# Substitutions in a nanobody designed against a plasmid stabilization system protein

Target, from Alphaproteobacteria (possibly a single domain): MTEERFEVELTQGAEDDLETIHVYLAEHRSAEAAESLLDAFLEKIHTLERYPDRGSIPKELETLGIREFRQVLLDPYRLIYRVIGSKVFILVIADGRRDMQALLERRLLAR

Starting nanobody (VHH): DVQLQASGGGSVQAGGSLRLSCVASQNVSLSYNAGWYRQVPGSQRERVALIYFHLPLYAGSVEGRFTISRDNAKNSIYLQMNNLKPEDSAVYYCRAYGPGDYWGQGTQVTVSS

Structure prediction before any mutation:
Amino acid sequence: MTEERFEVELTQGAEDDLETIHVYLAEHRSAEAAESLLDAFLEKIHTLERYPDRGSIPKELETLGIREFRQVLLDPYRLIYRVIGSKVFILVIADGRRDMQALLERRLLAR
Amino acid sequence: DVQLQASGGGSVQAGGSLRLSCVASQNVSLSYNAGWYRQVPGSQRERVALIYFHLPLYAGSVEGRFTISRDNAKNSIYLQMNNLKPEDSAVYYCRAYGPGDYWGQGTQVTVSS
Repeated sequence: MTEERFEVELTQGAEDDLETIHVYLAEHRSAEAAESLLDAFLEKIHTLERYPDRGSIPKELETLGIREFRQVLLDPYRLIYRVIGSKVFILVIADGRRDMQALLERRLLAR
Repeated sequence: DVQLQASGGGSVQAGGSLRLSCVASQNVSLSYNAGWYRQVPGSQRERVALIYFHLPLYAGSVEGRFTISRDNAKNSIYLQMNNLKPEDSAVYYCRAYGPGDYWGQGTQVTVSS
């Protein structure tokens, strides 16, 4: 009937991740590459506003019995998020070629 | 009709300051990506400053001189421009890019030597 829309928010950690990636790309690739990343990220946010259930469950967490987080890919980055009610919280943005097990345990499961 | 209204432009001598304002209508969100672009005739519009969620990002040419801010209660963004230079002269446009893509009409900034 009425199509549900989710409000997407970034945690402080995810905002810090994005800034770190933006600075890295601007320094090591180009200002244009860094800006293109921001535009591509917003397009993924638009998908999450409508279809947050389409993200997969991170395997690093699923093997621990943790299924409350989902992810979408912006190659090579993984955007890890959680859906609570009508809101999507993006918690981690990270290069998926890293040791994601340790990162996700530290960022999502630690106090 | 007009969903973003920019104001605050004007003429100022080099070294001076101006503060731009952009007011969004209630149906326009400034929460995702909102900011300022500028354009001189014959050139492409360039990104000046934006707030990406809560993260302010600046073009290198204005960093340290310009400050972007957002007031959610007034559904507005601002650009404080200090130590203005003649090369900052341009039409300044605000943009809200989130659950829609909206542009303001523009406000002229002219910086004289």

The site comprised a hydrophobic helical patch (target L18, L38, L42, I45), a neighbouring strand (E7 to L10) and a polar, largely acidic rim (including E15, E19, H22, E35, H46, E49). Nanobody CDR2 met the patch and one side of the rim, with Y32, R47, Y97 and G98 adding contacts. Both chains are numbered sequentially, without an antibody scheme.

All structures and binding effects here are computed predictions, not experimental measurements. Each nanobody mutant was made from, and compared with, the baseline, meaning the best design up to that point.

## 1. L30R

L30R decreased predicted affinity. This CDR1 leucine had no persistent target contact, and the mutant could not be placed reliably, so contacts did not explain the loss.

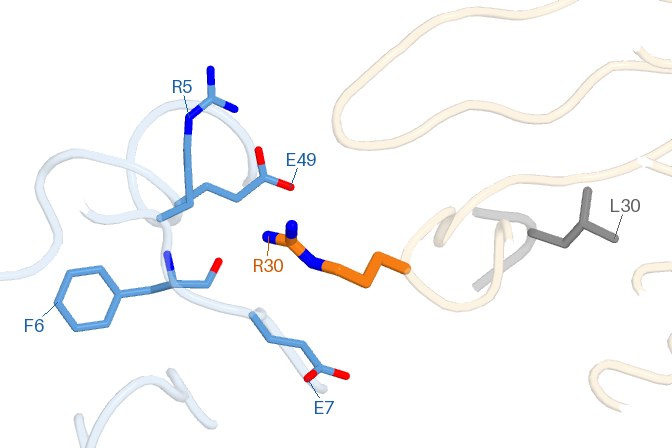
L30R overlaid on the baseline pose near target R5, E7 and E49, with the old side chain gray, the new one orange and target residues blue. Each close-up shows one of several predicted models, with close polar atoms joined by dashes; a bond that most other predictions lack is treated as absent in the text.

## 2. Y32W and G98D

Together, Y32W and G98D were predicted to be severely damaging. Y32 had lain against target L42, I45 and E49 and hydrogen-bonded to E49, while the G98 backbone bonded to target H46. The mutant's pose was uncertain. A bulkier ring or an added negative charge near E49 could have been responsible.

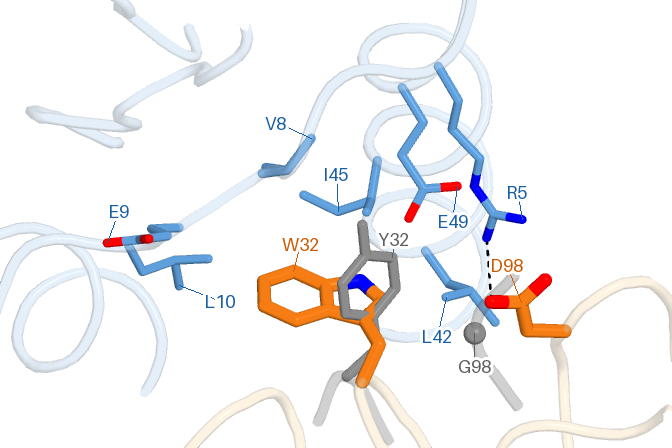
Y32W and G98D with target L42, I45 and E49.

## 3. F53R

Predicted affinity fell sharply with F53R. The CDR2 phenylalanine had nestled among target L10, L42 and I45. No dependable pose emerged, but this nonpolar surface would probably accommodate a charged group poorly.

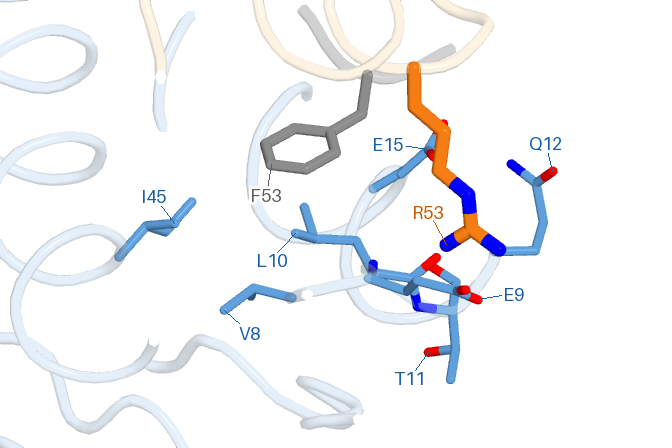
F53R superposed on the baseline pose near target L10, E15 and I45.

## 4. Y32E

Y32E was predicted to be damaging, and its binding mode was unresolved. Glutamate removed the ring that had covered target L42 and I45, and may have been repelled by target E49.

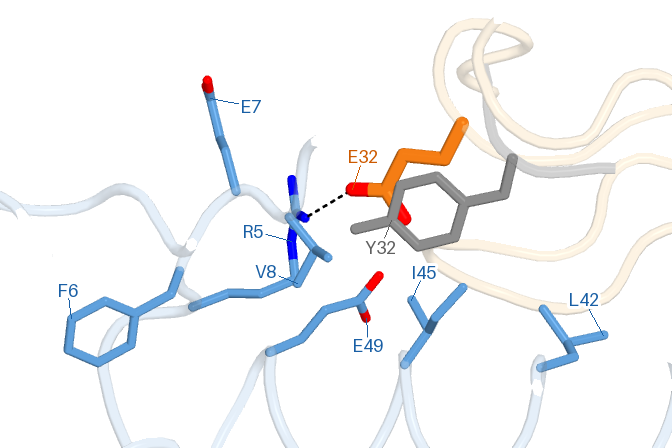
Y32E with target L42, I45 and E49.

## 5. Y32F and L55S

The pairing of Y32F and L55S lowered predicted affinity. Phenylalanine lacked the hydroxyl for bonding to target E49, and serine shortened the CDR2 side chain that had rested on target E19. The complex was not modelled reliably, and either change might have mattered.

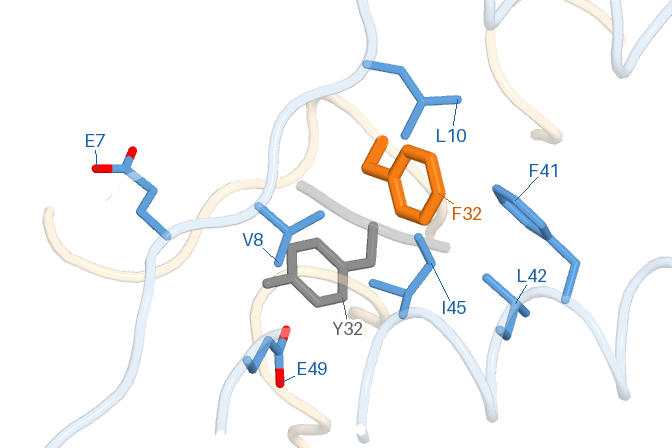
Y32F beside target L42, I45 and E49.

## 6. Y52M

Y52M was predicted to be tolerated. The CDR2 tyrosine had contacted target L18 and L38 and hydrogen-bonded to the backbone of L38 and L42. Methionine instead met target L18, F41 and L42, suggesting that nonpolar contact could replace those bonds. Y52 was retained.

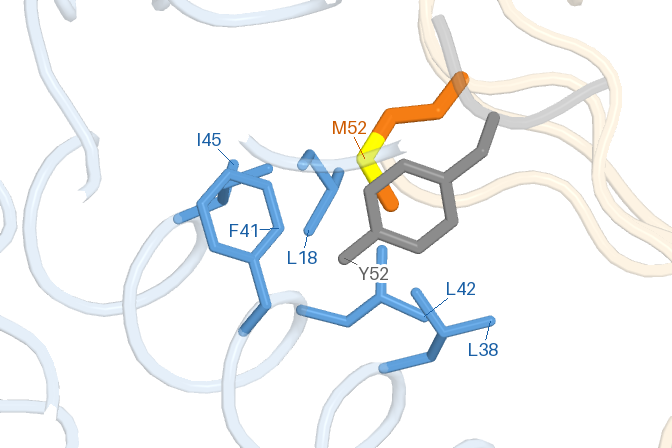
Y52M among target L18, L38, F41 and L42.

## 7. Y32D

A large decrease in predicted affinity followed Y32D, which yielded no trustworthy pose. Like glutamate, aspartate put an acid near target E49, and its shorter chain probably offered even less to target L42 and I45.

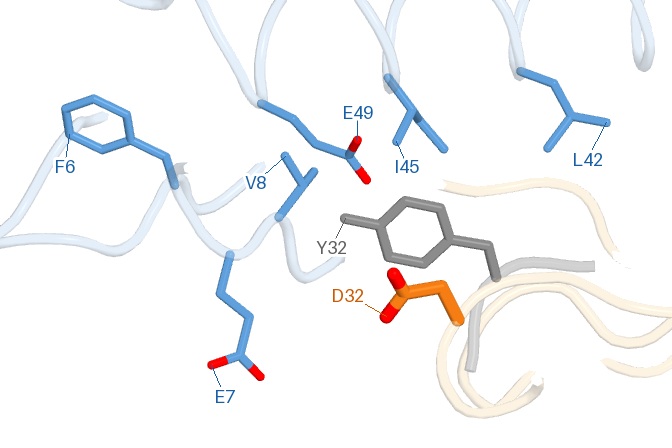
Y32D with target L42, I45 and E49.

## 8. Y32E and Y97L

Combining Y32E with Y97L was predicted to be damaging. Both tyrosines had touched target L42, and the mutant's placement was uncertain. Y32E alone had already lowered predicted affinity, so the effect of the CDR3 leucine remained unclear.

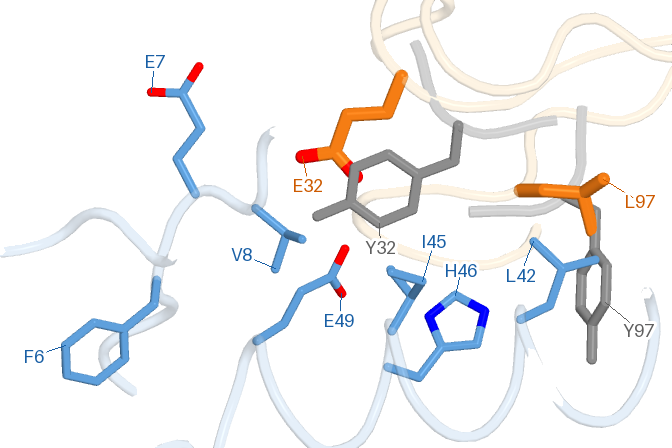
Y32E and Y97L near target L42, H46 and E49.

## 9. Y52I

Y52I left predicted affinity essentially unchanged. Isoleucine gave up the tyrosine's hydrogen bonds but reached target L10 and F41, while nanobody L55 gained contact with target E15 and L18. The tyrosine again appeared replaceable, although the baseline kept it.

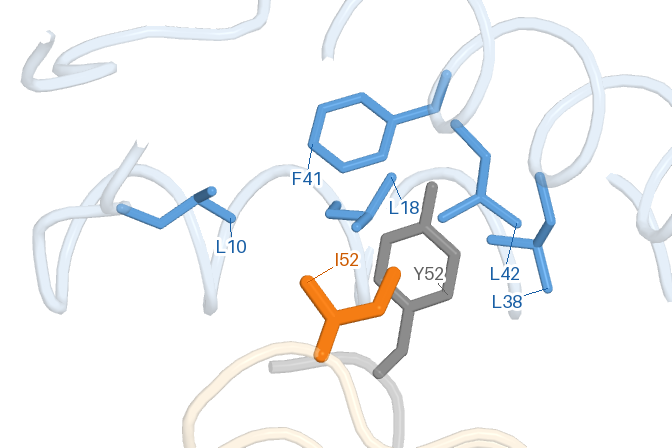
Y52I among target L10, L18, F41 and L42.

## 10. L55V and Y97I

With L55V and Y97I, predicted affinity decreased. The smaller, β-branched side chains may have fallen short of target E19 and L42, their predecessors' respective partners, but no reliable structure was available to check this.

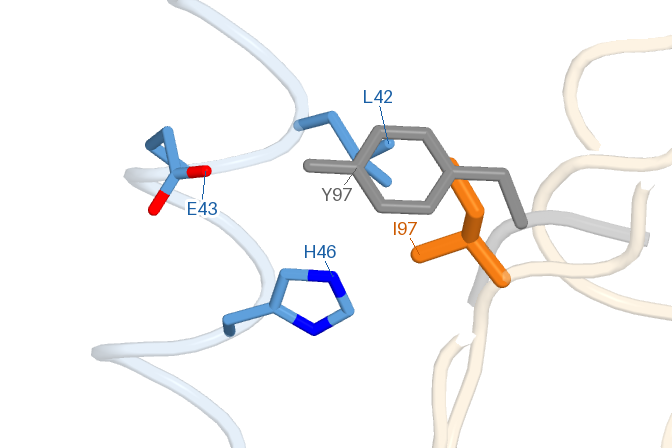
Y97I near target L42, E43 and H46.

## 11. L57T and G98N

L57T plus G98N was predicted to be damaging and left the pose in doubt. Threonine offered less nonpolar surface to target H22, and asparagine may have disturbed the backbone bond from position 98 to target H46. Their effects were not separated.

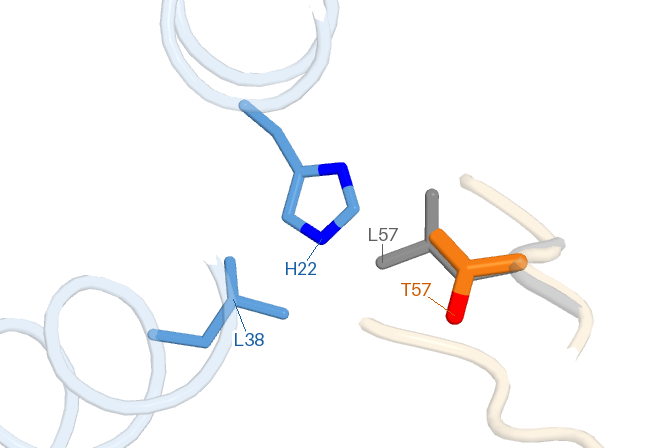
L57T overlaid on the baseline pose near target H22 and L38.

## 12. L57F and P99F

L57F with P99F increased predicted affinity. In CDR2, F57 kept the contact with target H22 and extended to L38. In CDR3, proline had only grazed target H46 and E49, whereas F99 lay against R5 and E49. The larger rings plausibly covered more of the rim, although neither was tested alone. Both entered the baseline.

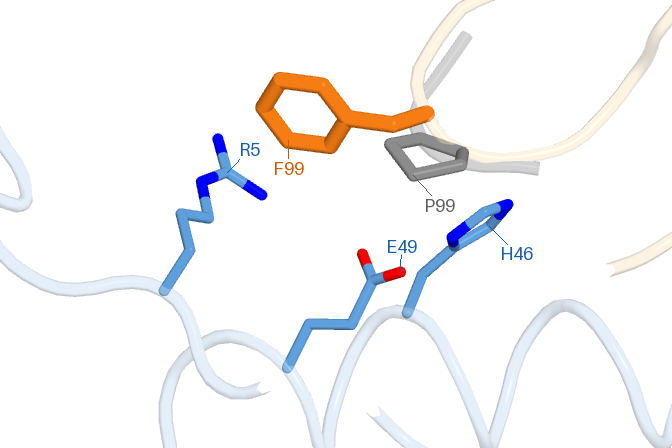
P99F with target R5, H46 and E49.

## 13. G98T

G98T was predicted to be advantageous and was carried forward. The backbone bond to target H46 disappeared, and threonine merely brushed E49, so local contacts did not explain the gain. It may have arisen elsewhere: nanobody F53 gained target V8 and F41, and F99 gained target F6, although Y32 and Y52 lost contacts.

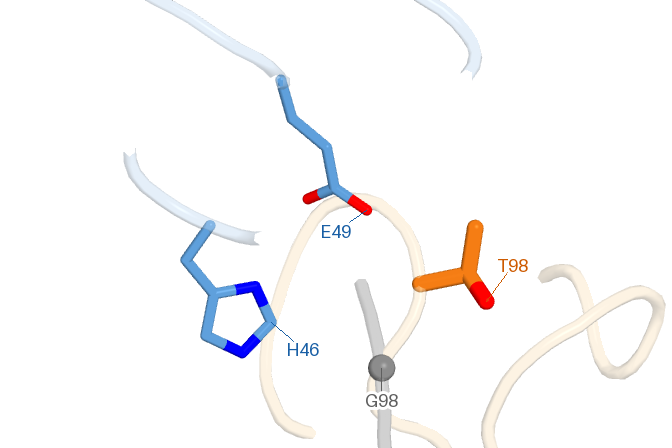
G98T beside target H46 and E49.

## 14. A34L and Y52A

Predicted affinity rose with A34L and Y52A, and both joined the baseline. Neither residue at CDR1 position 34 engaged the target steadily. Y52 had contacted target L38 and F41, whereas alanine met L42. The pose shifted, and nanobody T98 now hydrogen-bonded to target H46 and E49. Removing the ring may have allowed this reseating, but an indirect contribution from L34 was also possible.

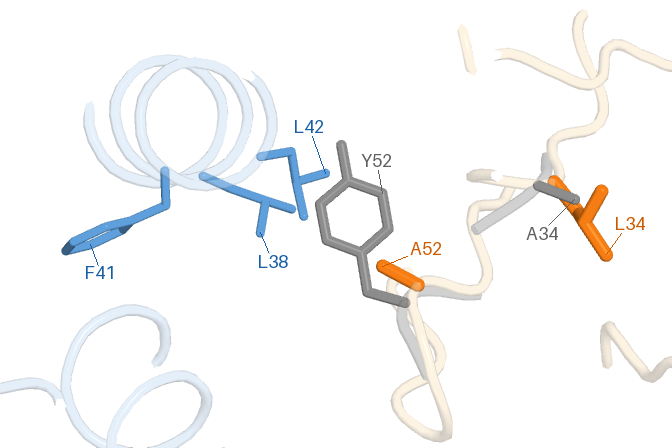
Y52A and A34L with target L38, F41 and L42.

## 15. L30N and A52I

L30N with A52I was predicted to be damaging. Asparagine lost a marginal contact with target E7. Isoleucine added target L38 and F41 to L42, but the pose moved and nanobody T98 lost both hydrogen bonds. Isoleucine had been tolerated earlier, so any cost of its bulk probably depended on the new arrangement.

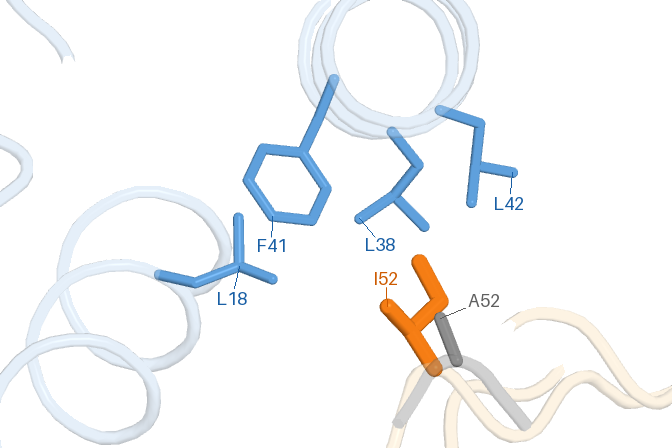
A52I among target L18, L38, F41 and L42.

## 16. N33F and F53H

N33F and F53H together caused a steep drop in predicted affinity. CDR1 residue 33, formerly just reaching target L42, now occupied V8, L10, F41 and I45. Residue 53 left target L10 and I45 for E15, and the pose shifted. The new phenylalanine apparently took over the patch without compensating for the displacement of CDR2.

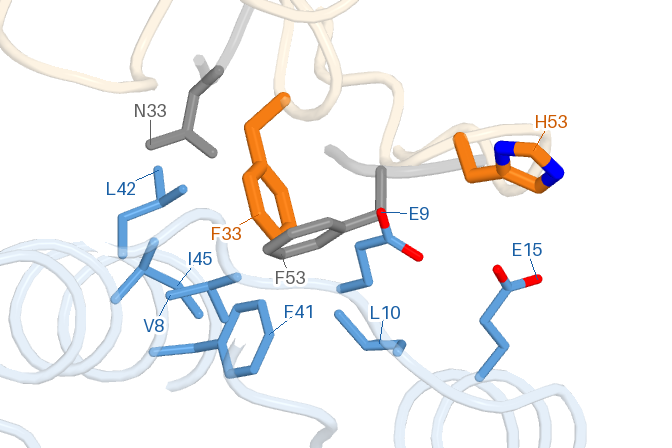
F53H and N33F with target L10, E15, F41 and I45.

## 17. L30R and H54N

The combination of L30R and H54N was predicted to be tolerated, and the baseline stood. Arginine, like leucine, only skimmed target E7. N54 preserved the histidine's hydrogen bond to target E15 without its ring contact, suggesting that a donor sufficed. Why L30R had fared worse in mutant 1 was unclear.

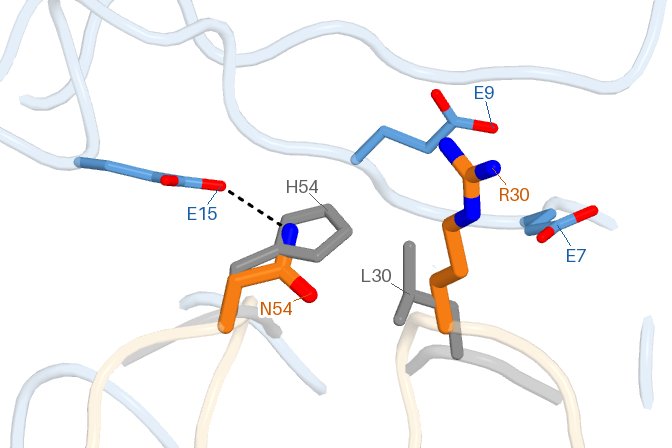
H54N and L30R with target E7, E9 and E15.

## 18. Y32L

Y32L decreased predicted affinity. By now Y32 had only a faint contact with target R5, and leucine had no stable partner. Nanobody A52 nevertheless lost target L42, and T98 lost its bond to target H46, suggesting that the tyrosine supported the interface indirectly.

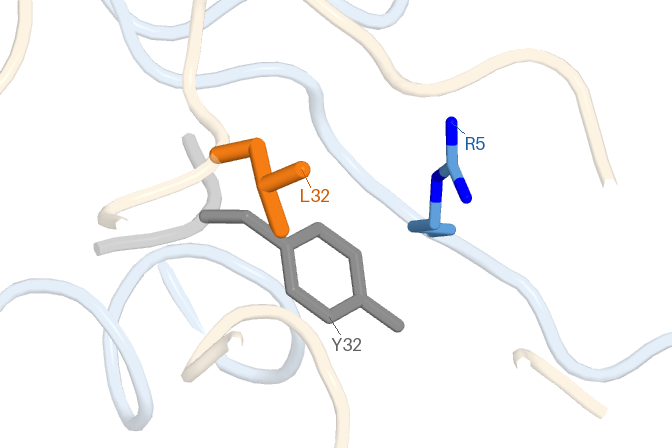
Y32L near target R5.

## 19. S31G and N33F

S31G with N33F was predicted to be damaging. Glycine gave up light contacts with target V8 and E49, while F33 pressed against F41, L42 and I45. The pose shifted, separating nanobody A52 from target L42 and breaking both T98 hydrogen bonds. As in mutant 16, F33 may have competed with CDR2, although it was never tested alone.

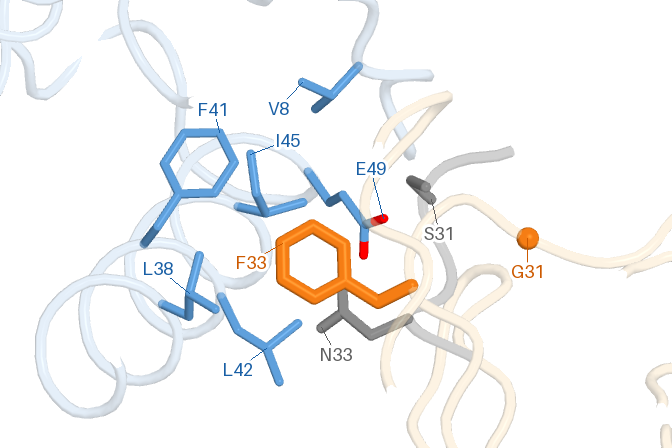
N33F and S31G with target F41, L42, I45 and E49.

## Overall best design

Mutant 14, carrying A34L, Y52A, L57F, G98T and P99F, was the best design. Its predicted affinity was far above that of the starting nanobody, and its interface was modelled with moderate confidence.

Final sequence: DVQLQASGGGSVQAGGSLRLSCVASQNVSLSYNLGWYRQVPGSQRERVALIAFHLPFYAGSVEGRFTISRDNAKNSIYLQMNNLKPEDSAVYYCRAYTFGDYWGQGTQVTVSS

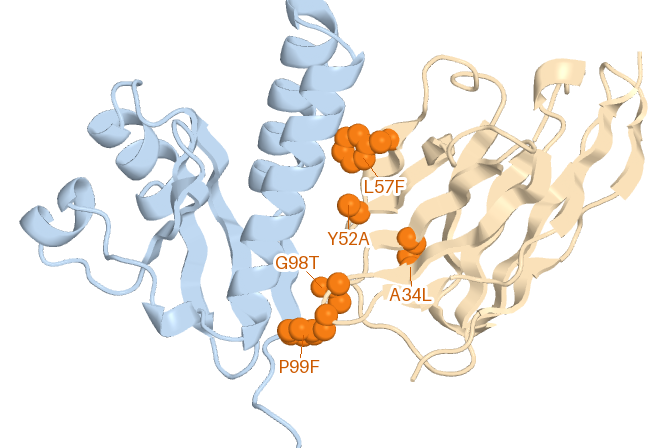
The final complex, with the target pale blue, the nanobody pale orange and side chains that differ from the start as orange spheres.

## What the target wants from a binder

The predictions favored nonpolar cover of the central patch, with nanobody F53 against target L10 and I45 and a small residue at position 52 (introduced alongside L34) against target L42. At the rim, they favored nanobody L55 over target E15, L18 and E19, F57 over H22 and L38, and F99 over R5, H46, E49 and R50.

Polar partners completed the modelled interface: histidine or asparagine at position 54 for target E15, T98 for target H46 and E49, and framework R47 for salt bridges to target E35 and D39.

The predictions disfavored arginine at position 53 and replacement of Y32, most sharply by aspartate among the single substitutions. Mutants with F33, smaller residues at 55 or 57, or aliphatic residues at 97 also fared worse, though each carried a second substitution. Extra hydrophobic contact was not predicted to help when it shifted the pose and cost T98 its hydrogen bonds.